Mutating a minibinder against an aldehyde-activating protein

The target is an aldehyde-activating protein from Roseobacteraceae.

Target sequence: MTQLPATGRCRCGAVTLTVTALPVMTAACHCTGCRKMSASAFSLSMMLPAEGLEVSGVAPVRGGAGEEPCTHMCCSVCHGWLFTRITGMDGLVNVRPTLFDAPDWAMPFIETMCEEKLPWANTPAAHRFDRFPEPEDFGSLMEAYRDRQT

Starting binder: MEEIREMLELEANSDDPQVNYAAKVAIYLAYKNGELNDEEFARLVEEEREAFERSMERKRRRERQ

Co-folded model of the target and the binder:
């Protein structure tokens, strides 16, 4: 189990992320935008309370051609994706878990946009969605995530 | 409620599925926090589904060019 506080860094080390709250969900997204942004078969994310993320070192910059309402923040030196903020959801932040030595955070609990996944790209996620979970199901999914470790 | 409908307009005019995921999360949080009753929640869920379909159609058109 990853202990708090946890620190992560971009590839070059210029930006430090400090996390002081546990993720409420972890995901792999197979959409074509995430694949291009990550240069990978899917992106990995963890969603956590925004007050649980502290950024230090070199100031990050907007990157990844993100547009309203998504603001993708990247290292200004090595250009690696770090986290994403969403207008209208200032209480949450999506952070790239592989920036941390946190294999439990990097393992996705859900997979999204599976209708766009590469046929060979598999993860051990417990739940898979052709698109996204519907709002009616978010509460039970978040409970299932929380209870996976207890 | 008006903030969520503004987000749905952004979603409908976007071709990025991450925008619709954000809108779904916003609807859930508003309901969980008591800002929406059951009827309002159900209506916004349906409106988001419609916005999402428009978003995906825009994406499909762009990718076919």

All structures and outcomes here are computed, with each verdict resting on a predicted interface's score rather than an experiment.

Q: Met7, in the binder's first helix, only grazes the target's Ile86, Thr87 and Met89. What does Met7→Ile do?

A: The score is essentially unchanged, so the starting design remains the reference, the best design so far. Ile7 just brushes target Thr87, and swapping one marginal hydrophobic side chain for another probably matters little.

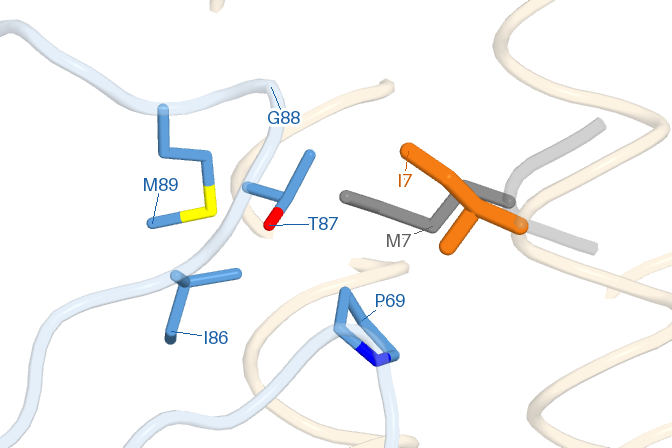
Met7→Ile, with the old side chain gray, the new one orange, and target residues including Ile86, Thr87 and Met89 blue. These views use one predicted model apiece and draw its polar contacts as dashes; the text follows the consensus of the predictions, so the two can differ.

Q: Glu48, in the binder's third helix, sits near another negative charge, target Glu134. How does Glu48→Lys fare?

A: It is predicted to bind worse. Reversing the charge looks attractive on paper, but the model cannot place this mutant reliably, leaving no contacts to explain the result.

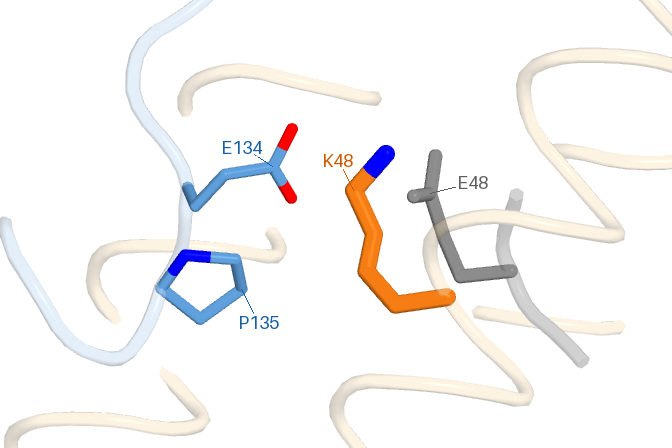
Glu48→Lys with target Glu134 and Pro135.

Q: In the same helix, Phe41 rests against target Pro135 and Glu136, while Glu53 forms a salt bridge with target Arg131. What comes of Phe41→His/Glu53→Asn?

A: The pair scores about level with the reference and is not kept. Neither new residue holds a steady contact, and the binder shifts. Its Lys24 loses a salt bridge to target Glu134, but its Tyr21 gains a hydrogen bond to the backbone of target Pro133. Gains and losses may roughly cancel.

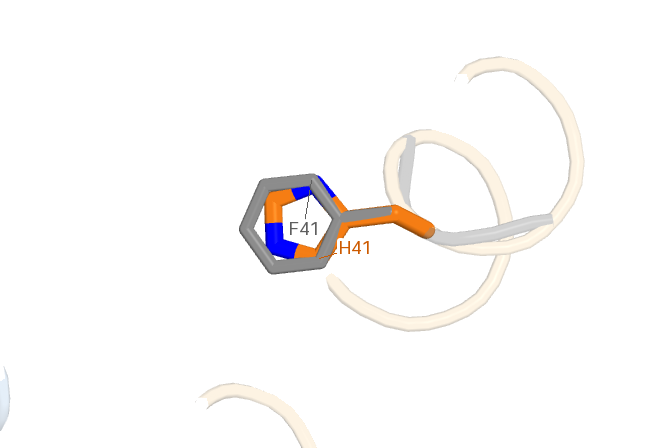
Phe41→His, with the old binder overlaid on the new pose and no target residue close enough to draw.

Q: The binder's Ile27, in the second helix, touches target Pro135, and its Glu63, in the third, hydrogen-bonds to target Thr32. What if both are shortened, with Ile27→Ala/Glu63→Asp?

A: This design is inferior by the score. Ala27 has no consistent partner, and Asp63 trades the hydrogen bond for a place near the negative target Glu116. Lost packing, repulsion or both could be responsible.

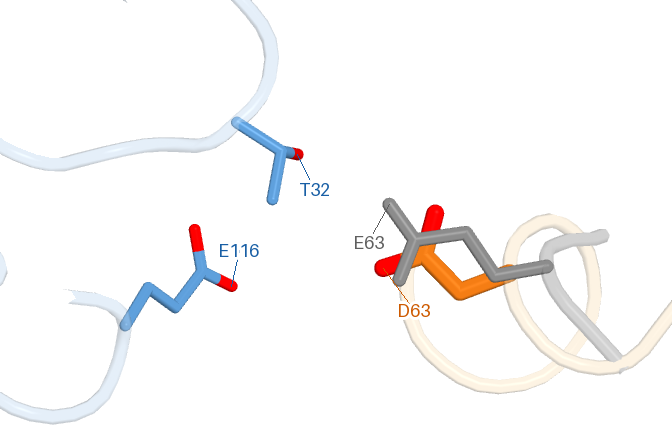
Glu63→Asp with target Thr32 and Glu116.

Q: Phe52, in the binder's third helix, lies against target Arg131 and Phe132. What is the effect of Phe52→His?

A: The mutant is predicted to bind better and becomes the reference. His52 keeps only the Arg131 contact, and the binder's hydrogen bonds to target Thr32 disappear. A smaller, polar ring may suit the arginine's surroundings, but the contacts do not explain the gain.

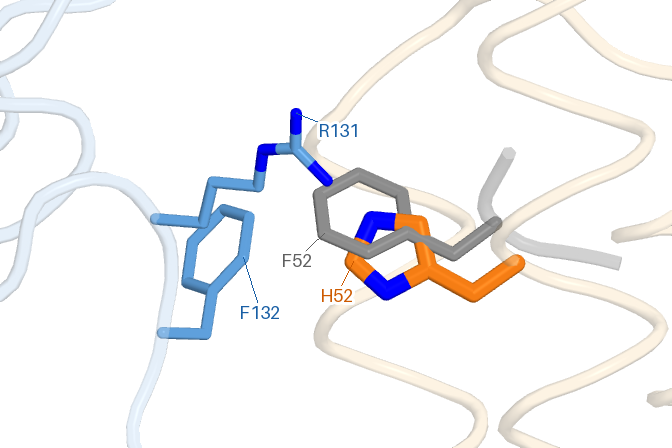
Phe52→His with target Arg131 and Phe132.

Q: Binder Met7 now touches target Pro69, and Val45, in the binder's third helix, meets target Pro135 and Glu136. How does Met7→Ile/Val45→Ser compare?

A: It is superior by the score, and both mutations are carried forward. Ile7 has no steady contact and Ser45 only skims Pro135 and Glu136, while binder Lys24 gains packing against target Glu134. Serine may fit better beside this acidic patch, though it is not tested alone.

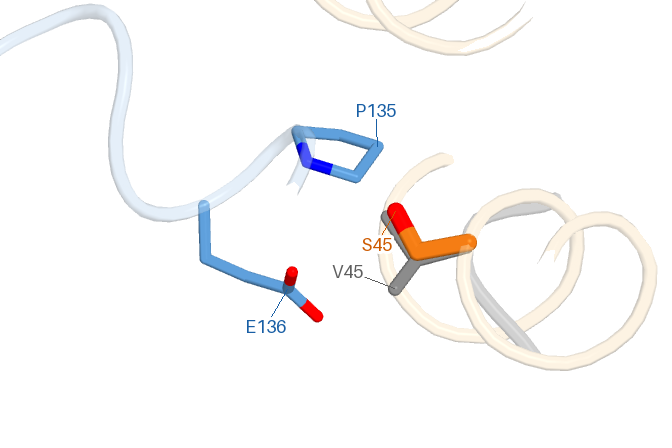
Val45→Ser with target Pro135 and Glu136.

Q: The binder's first-helix Leu10 leans on target Glu68, and its Pro17, opening the second helix, contacts target Cys31, Met113 and Phe132. What about Leu10→Val/Pro17→Phe?

A: Predicted binding is far worse. Val10 meets target Pro69 instead, and Phe17 adds target Cys29 and Cys34 but leaves Met113. Binder Ser14 also loses its hydrogen bond to target Glu67. The bulky ring may disturb the neighboring loop, although the shorter valine could contribute too.

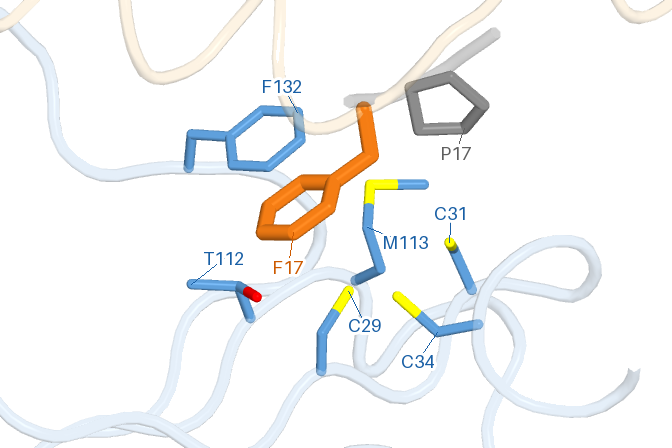
Pro17→Phe among target Cys29, Cys31, Cys34, Met113 and Phe132.

Q: Arg49, in the binder's third helix, forms salt bridges with target Glu134 and Glu136. Where does Arg49→Met leave the design?

A: Far inferior by the score. Met49 settles against target Pro135, but both bridges are gone, and contacts gained elsewhere do not compensate. This single mutation suggests that the acidic pair needs a positive partner here.

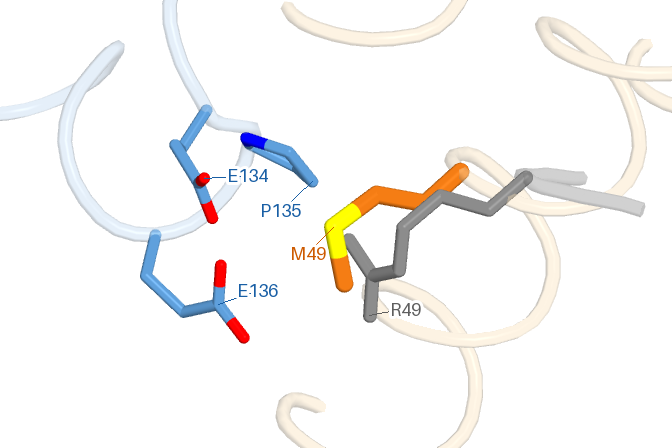
Arg49→Met with target Glu134, Pro135 and Glu136.

Q: Tyr21, in the binder's second helix, sits among target Met47, Phe132 and Phe138, while binder Glu53 pairs with target Arg131. What happens with Tyr21→Trp/Glu53→Leu?

A: The pair is predicted to bind worse. The binder shifts, Trp21 leaves Phe132 and reaches target Met25 and Ala27, and Leu53 finds no lasting contact. The larger ring may crowd its site, but that cannot be separated from the lost salt bridge.

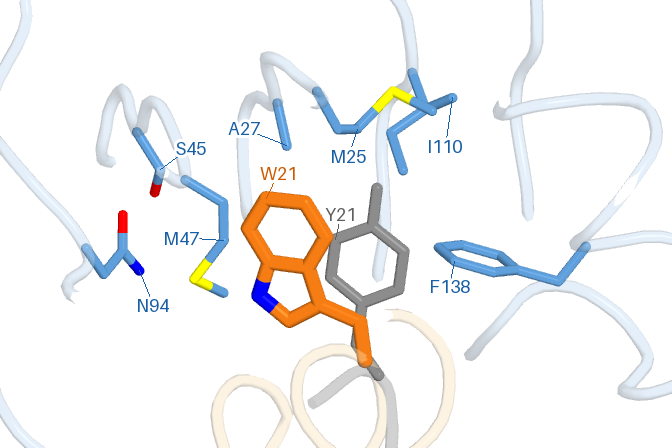
Tyr21→Trp near target Met25, Ala27, Met47 and Phe138, with the old binder overlaid on the new pose.

Q: Ser14, in the loop between the binder's first two helices, hydrogen-bonds to target Glu67. How does Ser14→Ile turn out?

A: By the score, it is inferior. Ile14 still touches Glu67 but has no hydroxyl to offer, and a hydrocarbon is probably a poor substitute beside a carboxylate.

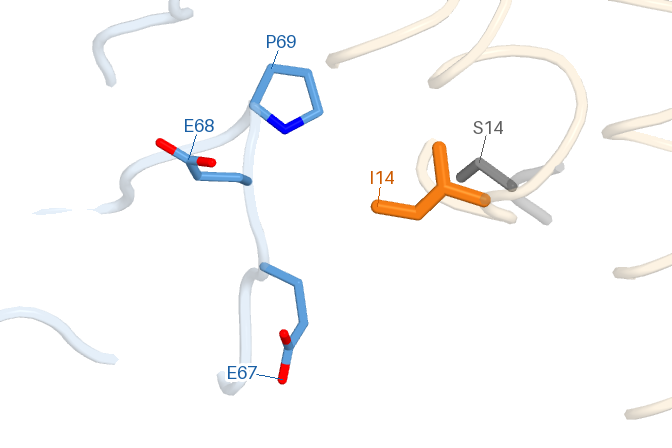
Ser14→Ile with target Glu67, Glu68 and Pro69.

Q: The binder's second-helix Ala26 abuts target Met89, and its Phe41 covers target Pro135 and Glu136. What does Ala26→Ser/Phe41→Asp bring?

A: A design predicted to bind far worse. The pose changes, Ser26 only grazes target Ile86 and Met89, and Asp41 makes no stable contact. A hydroxyl beside hydrophobic residues and an acid near an acidic patch are both plausible costs.

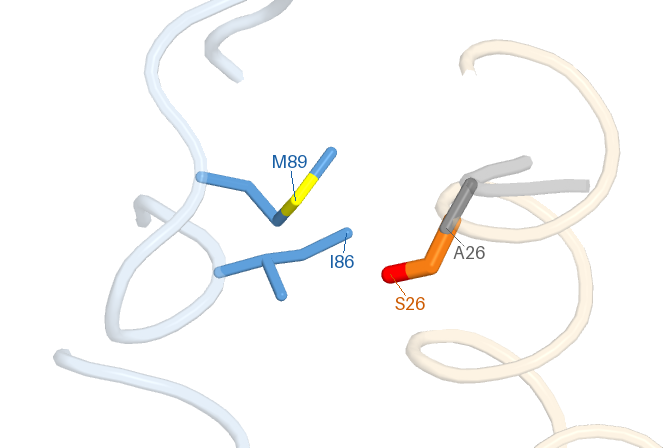
Ala26→Ser with target Ile86 and Met89.

Q: Binder Ser14 bonds to target Glu67, and Lys59, late in the binder's third helix, forms a salt bridge with target Glu116. What follows from Ser14→Asn/Lys59→Asn?

A: The result is far inferior by the score. No dependable bound arrangement emerges, so the cause remains open and neither asparagine can be singled out.

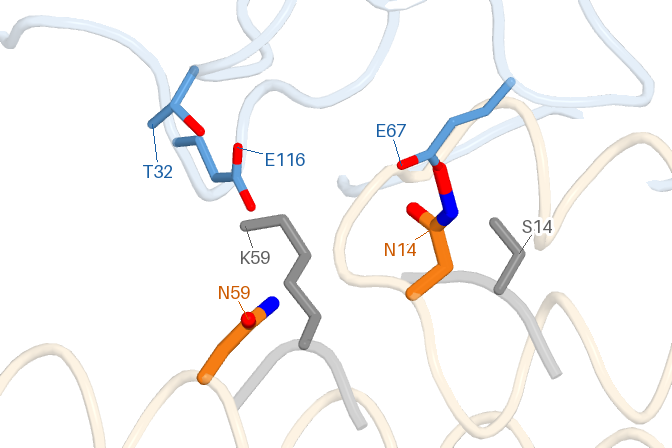
Ser14→Asn/Lys59→Asn with target Thr32, Glu67 and Glu116.

Q: Binder Tyr21 still contacts target Met47, Phe132 and Phe138, and binder Lys59 still pairs with target Glu116. How does Tyr21→Met/Lys59→His do?

A: Predicted binding is better, making this the new reference. Met21 keeps both phenylalanines, and His59 both touches and hydrogen-bonds to Glu116. Binder Val25 picks up target Met47, and binder His52 gains a hydrogen bond to target Arg131. Flexible methionine may fit the hydrophobic patch more easily while histidine preserves a polar link, but the credit belongs to the pair.

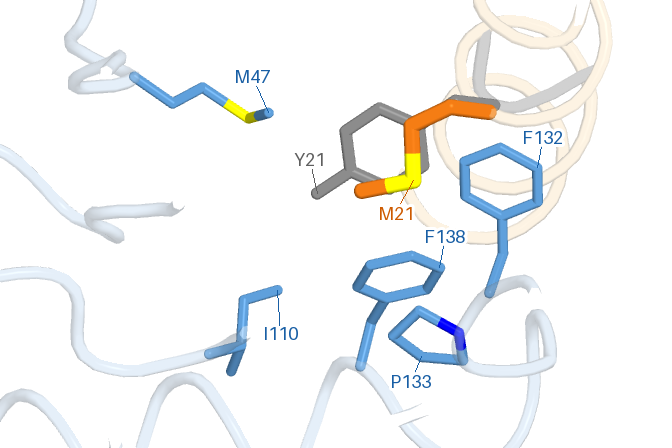
Tyr21→Met with target Met47, Phe132 and Phe138.

Q: In the binder's second helix, Gln18 touches target Cys34 and Ile27 touches target Pro135. What is the verdict on Gln18→Asn/Ile27→Trp?

A: It is predicted to bind far worse. Asn18 hydrogen-bonds to target Asn94, but Trp27 scarcely reaches target Pro135 and Phe138, and the binder moves, shedding contacts with target Glu67 and Glu68. Tryptophan may be too large here, though either mutation could drive the shift.

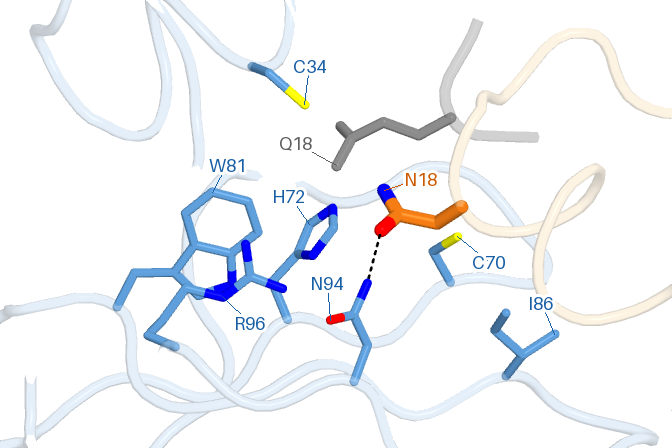
Gln18→Asn amid target residues including Cys34 and Asn94.

Q: Val19, also in that helix, fits against target Glu67 and Pro69. What does one extra carbon do in Val19→Ile?

A: It makes the design inferior by the score. Ile19 retains only Pro69, and the binder's Leu10 and Ser14 lose their hold on target Glu68 and Glu67, respectively. There seems to be little spare room beside this target loop.

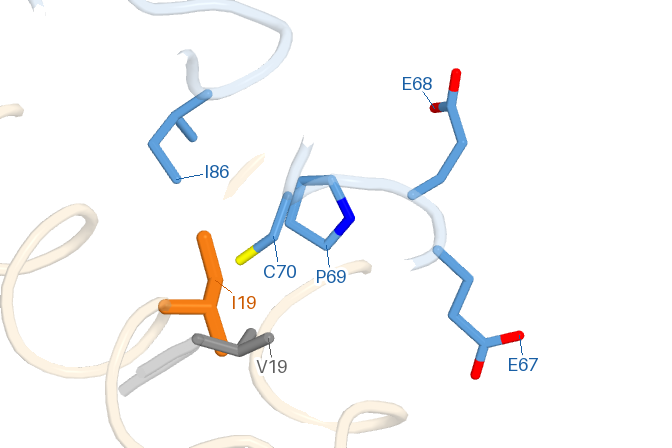
Val19→Ile with target Glu67, Glu68 and Pro69.

Q: Binder Leu10 rests on target Glu68, and binder Arg49 bridges target Glu134 and Glu136. What about Leu10→Gln/Arg49→Glu?

A: Binding is expected to be far worse. Gln10 only brushes target Glu68 and Pro69, and Glu49 has no steady partner. This agrees with the earlier sign that position 49 needs a positive charge, though lost leucine packing may add to the cost.

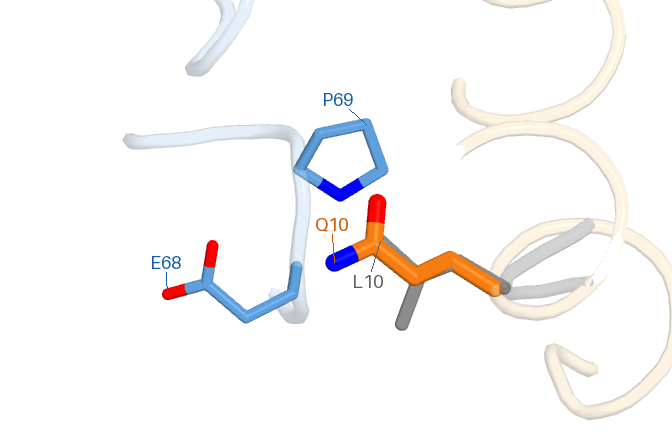
Leu10→Gln with target Glu68 and Pro69.

Q: Lys24, in the binder's second helix, lies along target Phe132, Pro135 and Phe138 and forms a salt bridge with target Glu134. What does Lys24→Ala do?

A: The mutant is far inferior by the score. Ala24 keeps Pro135 and Phe138 but loses Phe132 and the bridge, and binder contacts with target Glu67 also go. Lysine probably serves twice here, packing with its carbon chain and pairing with its charged tip.

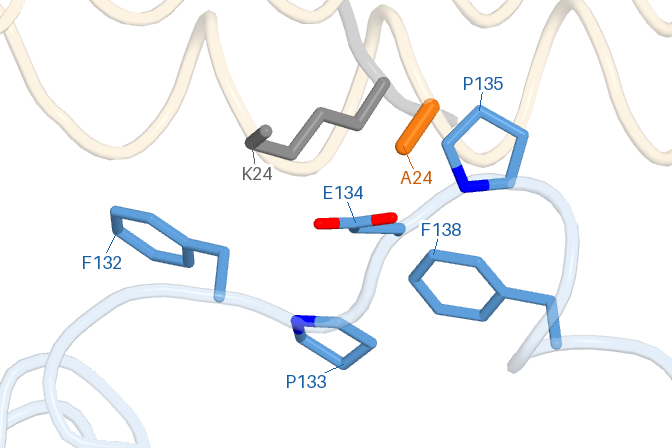
Lys24→Ala with target Phe132, Glu134, Pro135 and Phe138.

The best design overall carries Met7→Ile/Tyr21→Met/Val45→Ser/Phe52→His/Lys59→His. It is predicted to bind far better than the start, and its interface is modelled with confidence.

Final binder: MEEIREILELEANSDDPQVNMAAKVAIYLAYKNGELNDEEFARLSEEEREAHERSMERHRRRERQ

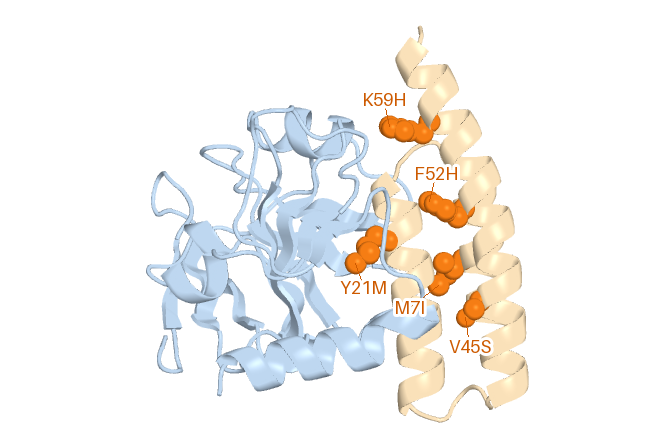
The final complex, with the target pale blue, the binder pale orange and the side chains that differ from the start as orange spheres.

The predictions favor a binder with long, positive side chains at positions 24 and 49, facing the target's acidic Glu134 and Glu136 patch. Replacing either alone with a neutral residue is very costly. More positive charge is not automatically helpful, as lysine at binder position 48 shows.

They also favor moderately sized hydrophobic residues along the binder's second helix: Met21 against the target's Phe132 and Phe138, Val25 and Ala26 against its Met89, and Ile27 against its Pro135. Beside target Glu67, the preference is for serine's hydroxyl at binder position 14 and a compact valine at 19. In the third helix, histidines at 52 and 59 offer hydrogen bonds to target Arg131 and Glu116, although the binder's His59, Met21 and Ser45 each arrive as half of a pair.

What the predictions discourage is extra bulk at binder position 19 and a hydrophobic residue at 14. Less certainly, because the evidence comes from double mutants, they also argue against large rings at binder positions 17 and 27, tryptophan at 21, and serine at 26 combined with an acid at 41.